User: A loop tryptophan, the first of two in a row, is the landmark of this site on a cell wall hydrolase SleB domain-containing protein from Alphaproteobacteria.

Target sequence: MNEAQLVLARTAYGEARGEGYAGMQAVANVVMRRATLGGWWGDSVISVCMKKAQFTAWNQNDPNAALIRTKEPNKGDALFDLAYEIAGLAIAGDLPDVTGGATHYYNPRIVTPTWISAFNETAVVGQHRFGVA

Starting minibinder: MSRREKRRLIAEYFREFLEVFLDFLEDAVKRGVSPSKLREAVKYFLEFLASFSREALSEDELTEEYALESFKNFMFFLYQKVMRNQ

How do they meet?

Expert: Binder helices 1 and 3 touch that landmark, target Trp40, while helices 2 and 3 touch target Trp115. Every structure here is computed, and every outcome comes from comparing predicted interfaces rather than from measurement.

User: Do the binder substitutions phenylalanine 71 to tyrosine and lysine 72 to leucine weaken or strengthen binding?

Expert: They weaken predicted binding greatly. In helix 3, Phe71 originally touches target Ala53, and Lys72 forms a salt bridge with target Glu15. The variant cannot be placed reliably on the target, so neither substitution can be singled out.

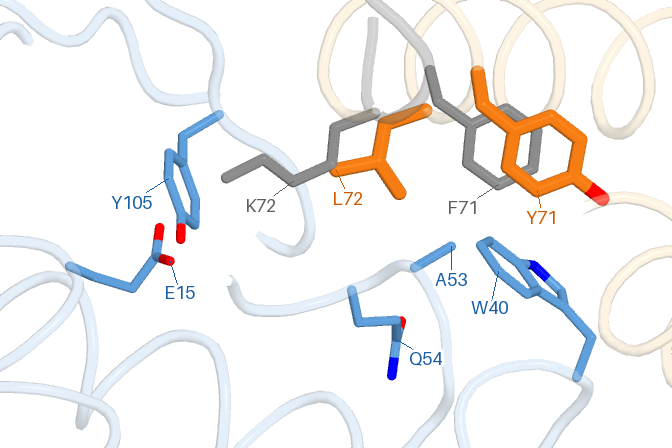
Lysine 72 to leucine and phenylalanine 71 to tyrosine near target Glu15, Ala53 and Gln54, with old side chains gray, new ones orange and target residues blue. Dashes in these pictures mark polar contacts in a single prediction; the text goes by what most predictions agree on, which may be fewer bonds.

User: Explain what lysine 72 to asparagine does alone.

Expert: It enhances predicted binding and becomes the running best. The salt bridge goes, but Asn72 hydrogen-bonds to target Gln54 and the backbone of Ala53 and Gln54. A short amide, able to donate and accept hydrogen bonds, apparently suits this loop better than a long charged chain.

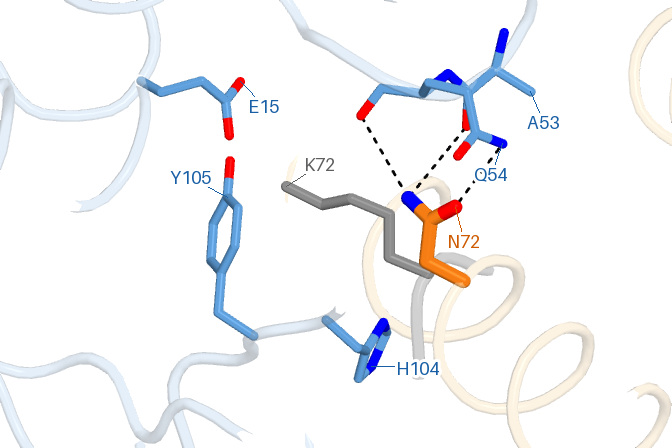
Lysine 72 to asparagine, with target Glu15, Ala53 and Gln54.

User: Would aspartate 27 to tyrosine, glutamate 65 to aspartate and tyrosine 66 to phenylalanine be a step backward?

Expert: No, a predicted step forward, and all three carry over. Tyr27 in helix 1 keeps the aspartate's contacts with target Gly39 and Trp40, including a hydrogen bond to the Trp40 backbone. In helix 3, Asp65 still touches target Ile110, and Phe66 meets Ile110 as well as Val111. Extra nonpolar contact may help, but the credit is shared.

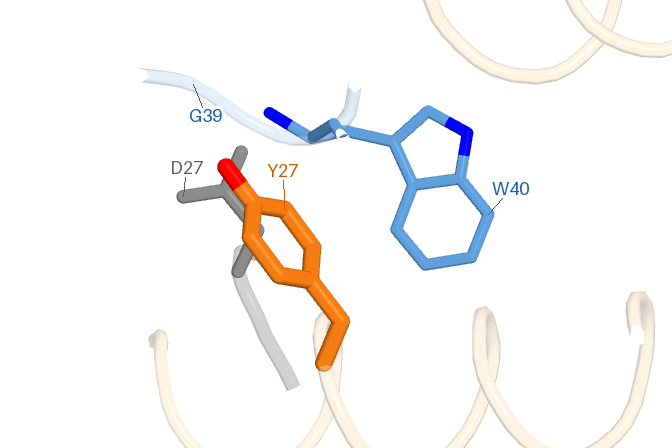
Aspartate 27 to tyrosine beside target Gly39 and Trp40.

User: Rate phenylalanine 71 to tyrosine with phenylalanine 76 to methionine: helps, hurts, or neutral?

Expert: Hurts badly, by prediction. Tyr71 still touches target Ala53. In helix 3, Phe76 nestles among target His104, Phe119, Val132 and Ala133; methionine trades Val132 for Ile116. A flexible chain may fill that hollow less well than a ring, though Tyr71, present in both losing variants, is also suspect.

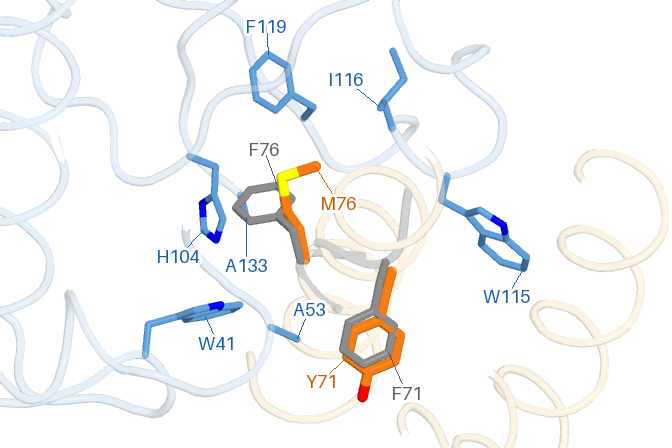
Phenylalanine 76 to methionine and phenylalanine 71 to tyrosine, with target Ala53, His104, Ile116 and Phe119.

User: My colleague thinks phenylalanine 48 to leucine binds more poorly than the running best. Is that true?

Expert: Yes, the prediction agrees. Both side chains reach target Trp115 from helix 2, so no lost partner there explains it. A flat aromatic ring plausibly fits the tryptophan better than branched leucine.

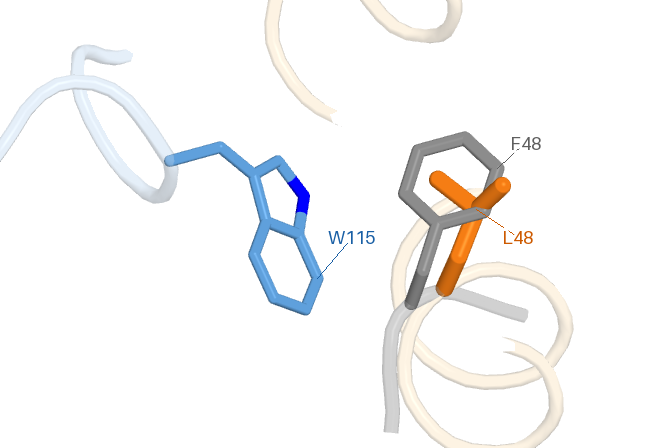
Phenylalanine 48 to leucine beside target Trp115.

User: I only have budget for improvements. Does glutamate 55 to lysine, with glutamate 69 to proline and tyrosine 79 to phenylalanine, qualify?

Expert: It doesn't; predicted binding drops sharply. Lys55 in helix 2 loses the hydrogen bond to target Thr112, Pro69 loses the one to the target's Asn107 backbone, and Phe79 shifts from target Trp40 to Trp41. Proline may also distort helix 3, but the effects cannot be separated.

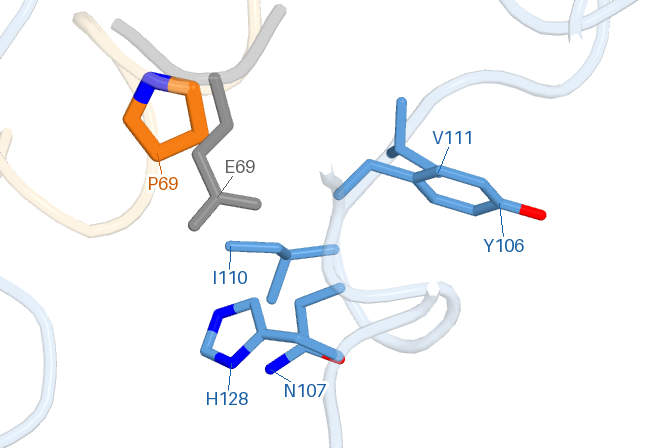
Glutamate 69 to proline near target Asn107, Ile110 and Val111.

User: Do aspartate 23 to tyrosine and glutamate 47 to arginine weaken or strengthen binding?

Expert: They weaken it considerably in the model. Asp23 in helix 1 rests against target Trp40, which Tyr23 only grazes. Position 47 in helix 2 hardly reaches target Trp115 either way. Both substitutions remove negative charge, and losing the acid near target Lys51 may matter.

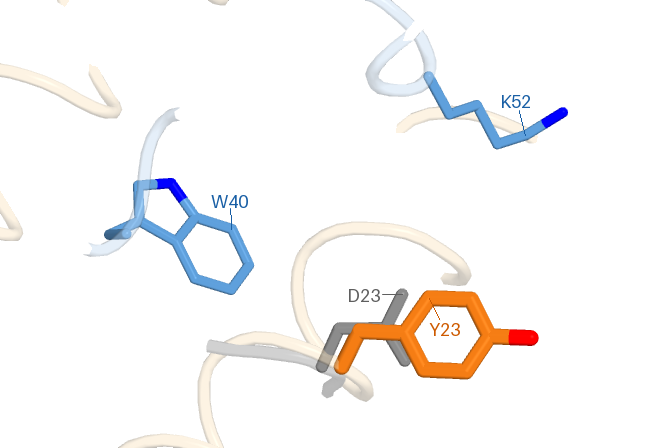
Aspartate 23 to tyrosine near target Trp40 and Lys52.

User: Explain what tyrosine 27 to phenylalanine does.

Expert: It impairs predicted binding. The ring still lies against target Gly39 and Trp40, but the hydrogen bond to the Trp40 backbone disappears. Only the hydroxyl differs, which suggests that this bond is useful.

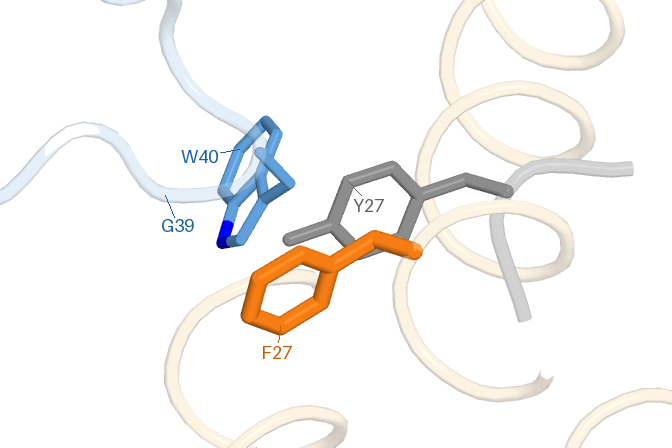
Tyrosine 27 to phenylalanine beside target Gly39 and Trp40.

User: Would phenylalanine 74 to proline with tyrosine 79 to tryptophan be a step backward?

Expert: Yes, predicted binding worsens greatly. Pro74 still touches target Trp115, and Trp79 adds target Trp41 to its Trp40 contact, so these contacts don't explain the drop. Proline lacks the backbone hydrogen a helix needs and may disrupt helix 3, though it isn't tested alone.

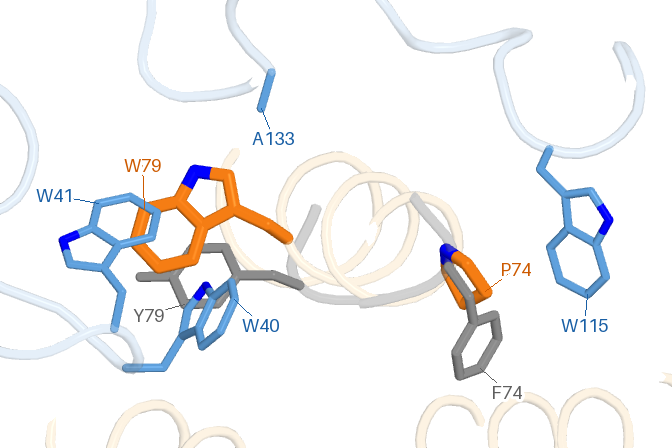
Tyrosine 79 to tryptophan and phenylalanine 74 to proline, with target Trp40, Trp41 and Trp115.

User: Rate phenylalanine 24 to glutamate, phenylalanine 76 to histidine and tyrosine 79 to leucine together.

Expert: They hurt severely in the prediction, which yields no trustworthy bound arrangement. Binder Phe24 and Tyr79 normally flank target Trp40, and Phe76 fills the hollow by target Phe119. Replacing all three with charged, polar or smaller groups probably strips away too much hydrophobic packing.

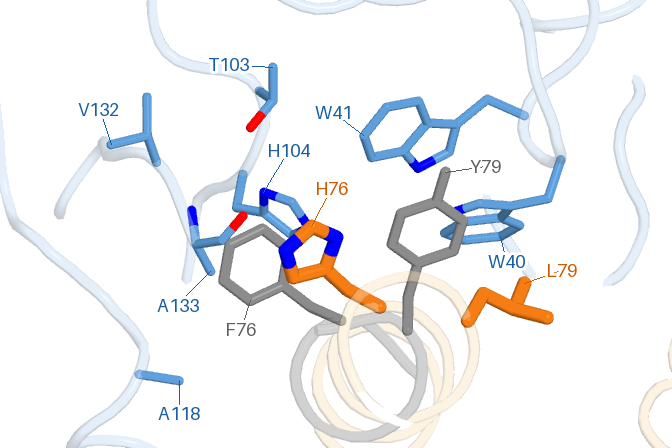
Phenylalanine 76 to histidine and tyrosine 79 to leucine, with target Trp40, Trp41, His104 and Val132.

User: My colleague expects asparagine 73 to serine to bind more poorly than the running best. Your opinion?

Expert: The prediction backs your colleague by a wide margin. From helix 3, Asn73 hydrogen-bonds to target His104 and sits against Tyr106 and Ile116. Serine loses that bond and only brushes its target neighbors, so it seems too short.

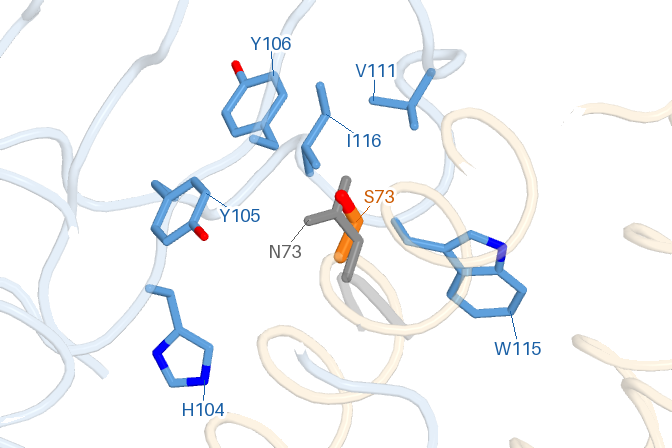
Asparagine 73 to serine among target His104, Tyr106 and Ile116.

User: Does glutamate 16 to leucine qualify for my budget?

Expert: It qualifies; predicted binding rises, making this the running best. Glu16 in helix 1 touches target Ala53, while leucine also reaches Lys52, whose hydrocarbon stem may suit a nonpolar partner. Binder Asp23 gains a hydrogen bond to target Trp40 and a salt bridge with Lys51, but both also appear in some losing variants.

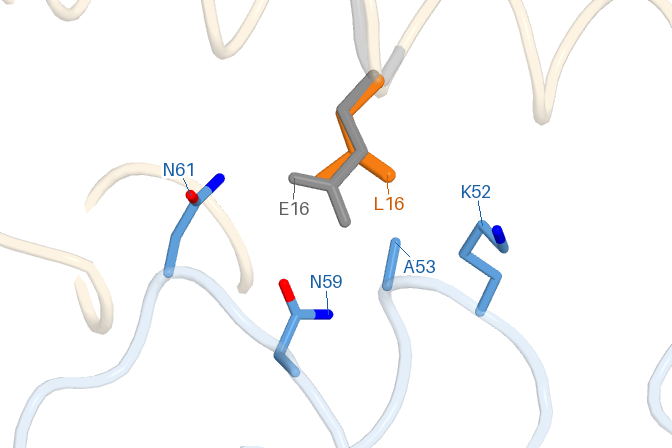
Glutamate 16 to leucine beside target Lys52 and Ala53.

User: Does asparagine 73 to glutamine weaken or strengthen binding?

Expert: It weakens predicted binding, despite new hydrogen bonds to the backbone of target Thr114 and Trp115. The longer amide leaves target Tyr106, and binder Tyr27 loses its bond to the target's Trp40 backbone. Taken with serine, this suggests that asparagine's length fits best.

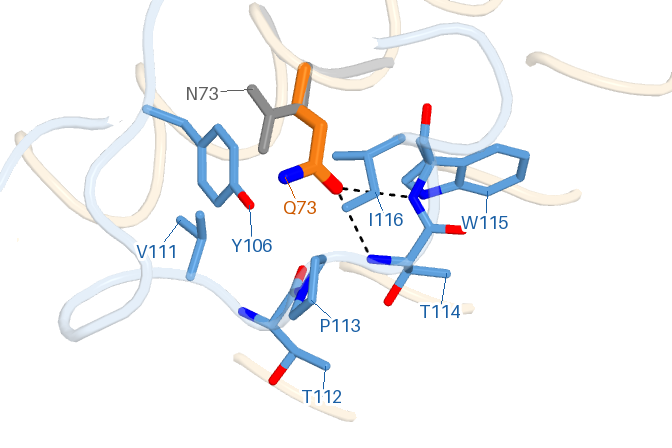
Asparagine 73 to glutamine near target Tyr106, Thr114 and Trp115.

User: Explain what glutamate 47 to alanine, glutamate 64 to aspartate and asparagine 72 to arginine do.

Expert: They strongly impair predicted binding. Position 47 remains marginal, and Asp64 in helix 3 gains a hydrogen bond to target Asn59 while staying near the like-charged Asp62. Arg72 restores the salt bridge to target Glu15 but, of asparagine's hydrogen bonds, keeps only the one to the Gln54 backbone. That echoes lysine's disadvantage without isolating the cause.

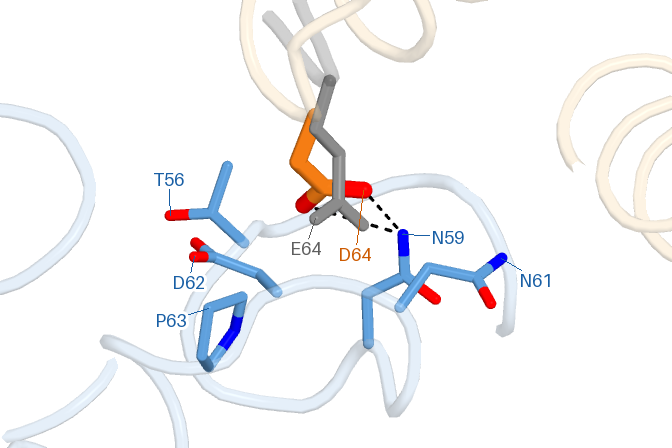
Glutamate 64 to aspartate near target Asn59 and Asp62.

User: Would tyrosine 27 to leucine be a step backward?

Expert: Yes, a large one in the model. Leucine touches target Trp40 but loses both the backbone hydrogen bond and the Gly39 contact. Together with the phenylalanine result, this suggests that ring and hydroxyl each contribute.

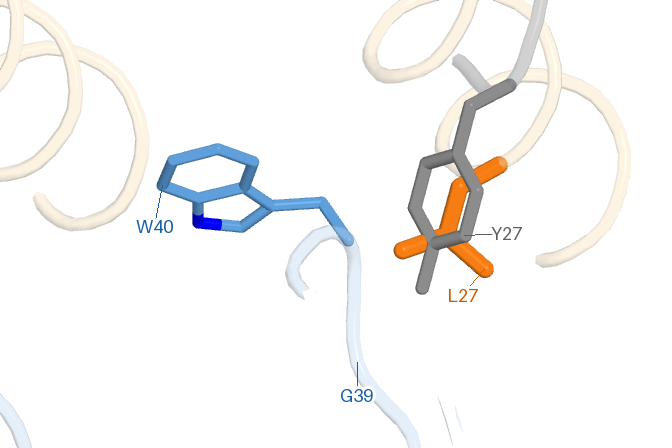
Tyrosine 27 to leucine beside target Gly39 and Trp40.

User: Rate aspartate 23 to lysine, glutamate 55 to phenylalanine and glutamate 64 to arginine.

Expert: They hurt heavily by prediction, leaving no dependable complex to inspect. Binder Asp23 had bonded to target Trp40 and Lys51, Glu55 lay loosely by target Thr112, and Glu64 beside target Asp62. Lys23 might repel target Lys51, but any of the three could be responsible.

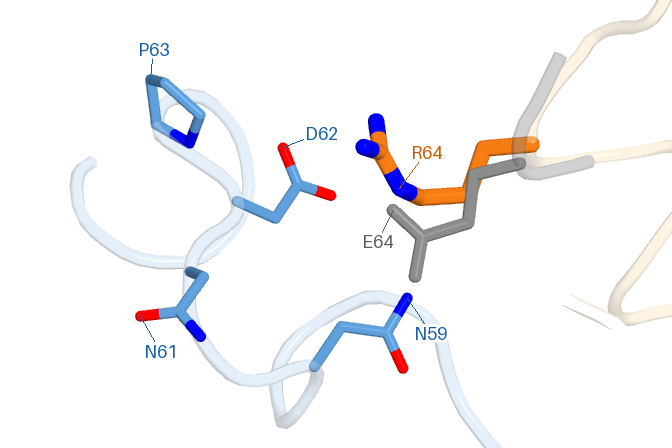
Glutamate 64 to arginine near target Asn59 and Asp62.

User: My colleague thinks glutamate 69 to glutamine with glutamine 80 to proline binds more poorly than the running best. True?

Expert: No, it is predicted to bind more strongly, and both are kept. Gln69 retains the hydrogen bond to the target's Asn107 backbone and adds contact with Ile110. Pro80 gives up target Ala118 and scarcely reaches Ala133. A neutral amide may suit the isoleucine, and proline may be tolerated late in helix 3, but neither is tested alone.

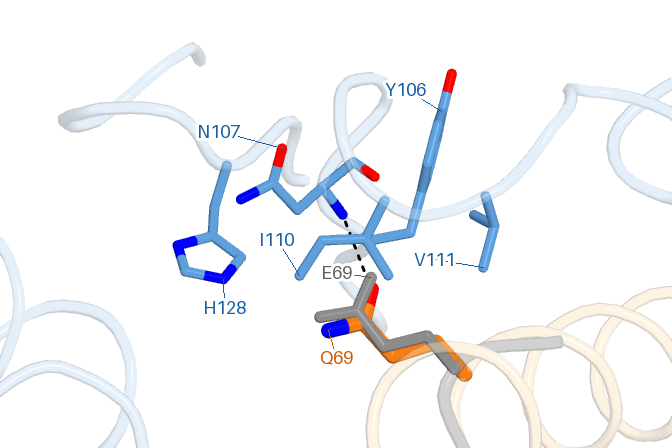
Glutamate 69 to glutamine near target Asn107, Ile110 and Val111.

User: Which design is best overall?

Expert: That one, with a confidently modelled interface and far better predicted binding than the start. It carries Leu16, Tyr27, Asp65, Phe66, Gln69, Asn72 and Pro80.

Its sequence: MSRREKRRLIAEYFRLFLEVFLDFLEYAVKRGVSPSKLREAVKYFLEFLASFSREALSEDELTEDFALQSFNNFMFFLYPKVMRNQ

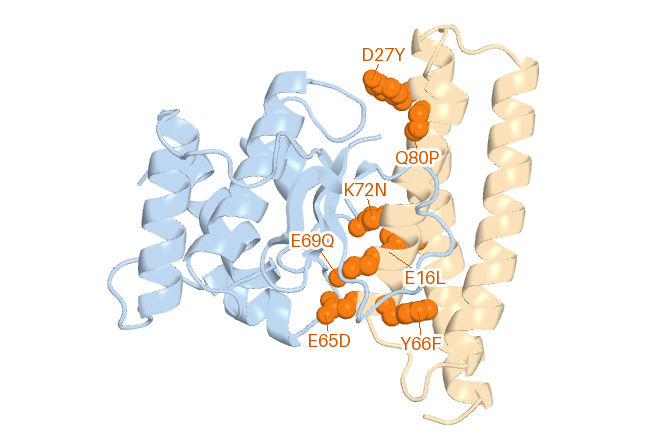
The final complex, with the target pale blue, the binder pale orange and side chains that differ from the start as orange spheres.

User: What does this target want from a binder?

Expert: The predictions favor aromatic cover for two target tryptophans: binder Phe24, Tyr27 and Tyr79 around Trp40, and Phe48, Phe74 and Phe77 around Trp115. Single substitutions support this at 48 and at 27, where a hydroxyl is also preferred. They favor asparagine at binder 72 for the target's Ala53–Gln54 backbone, asparagine at 73 by target His104 and Tyr106, and leucine at 16 against target Lys52.

Less certainly, since the evidence comes from combined substitutions, they favor binder Phe71 on target Ala53, Phe76 by target Phe119, Asp23 facing target Lys51, and Phe66 and Gln69 near target Ile110.

They disfavor leucine in place of the rings at 27 and 48, serine or glutamine at 73, long positive side chains at 72 and, tentatively, proline in the middle of helix 3.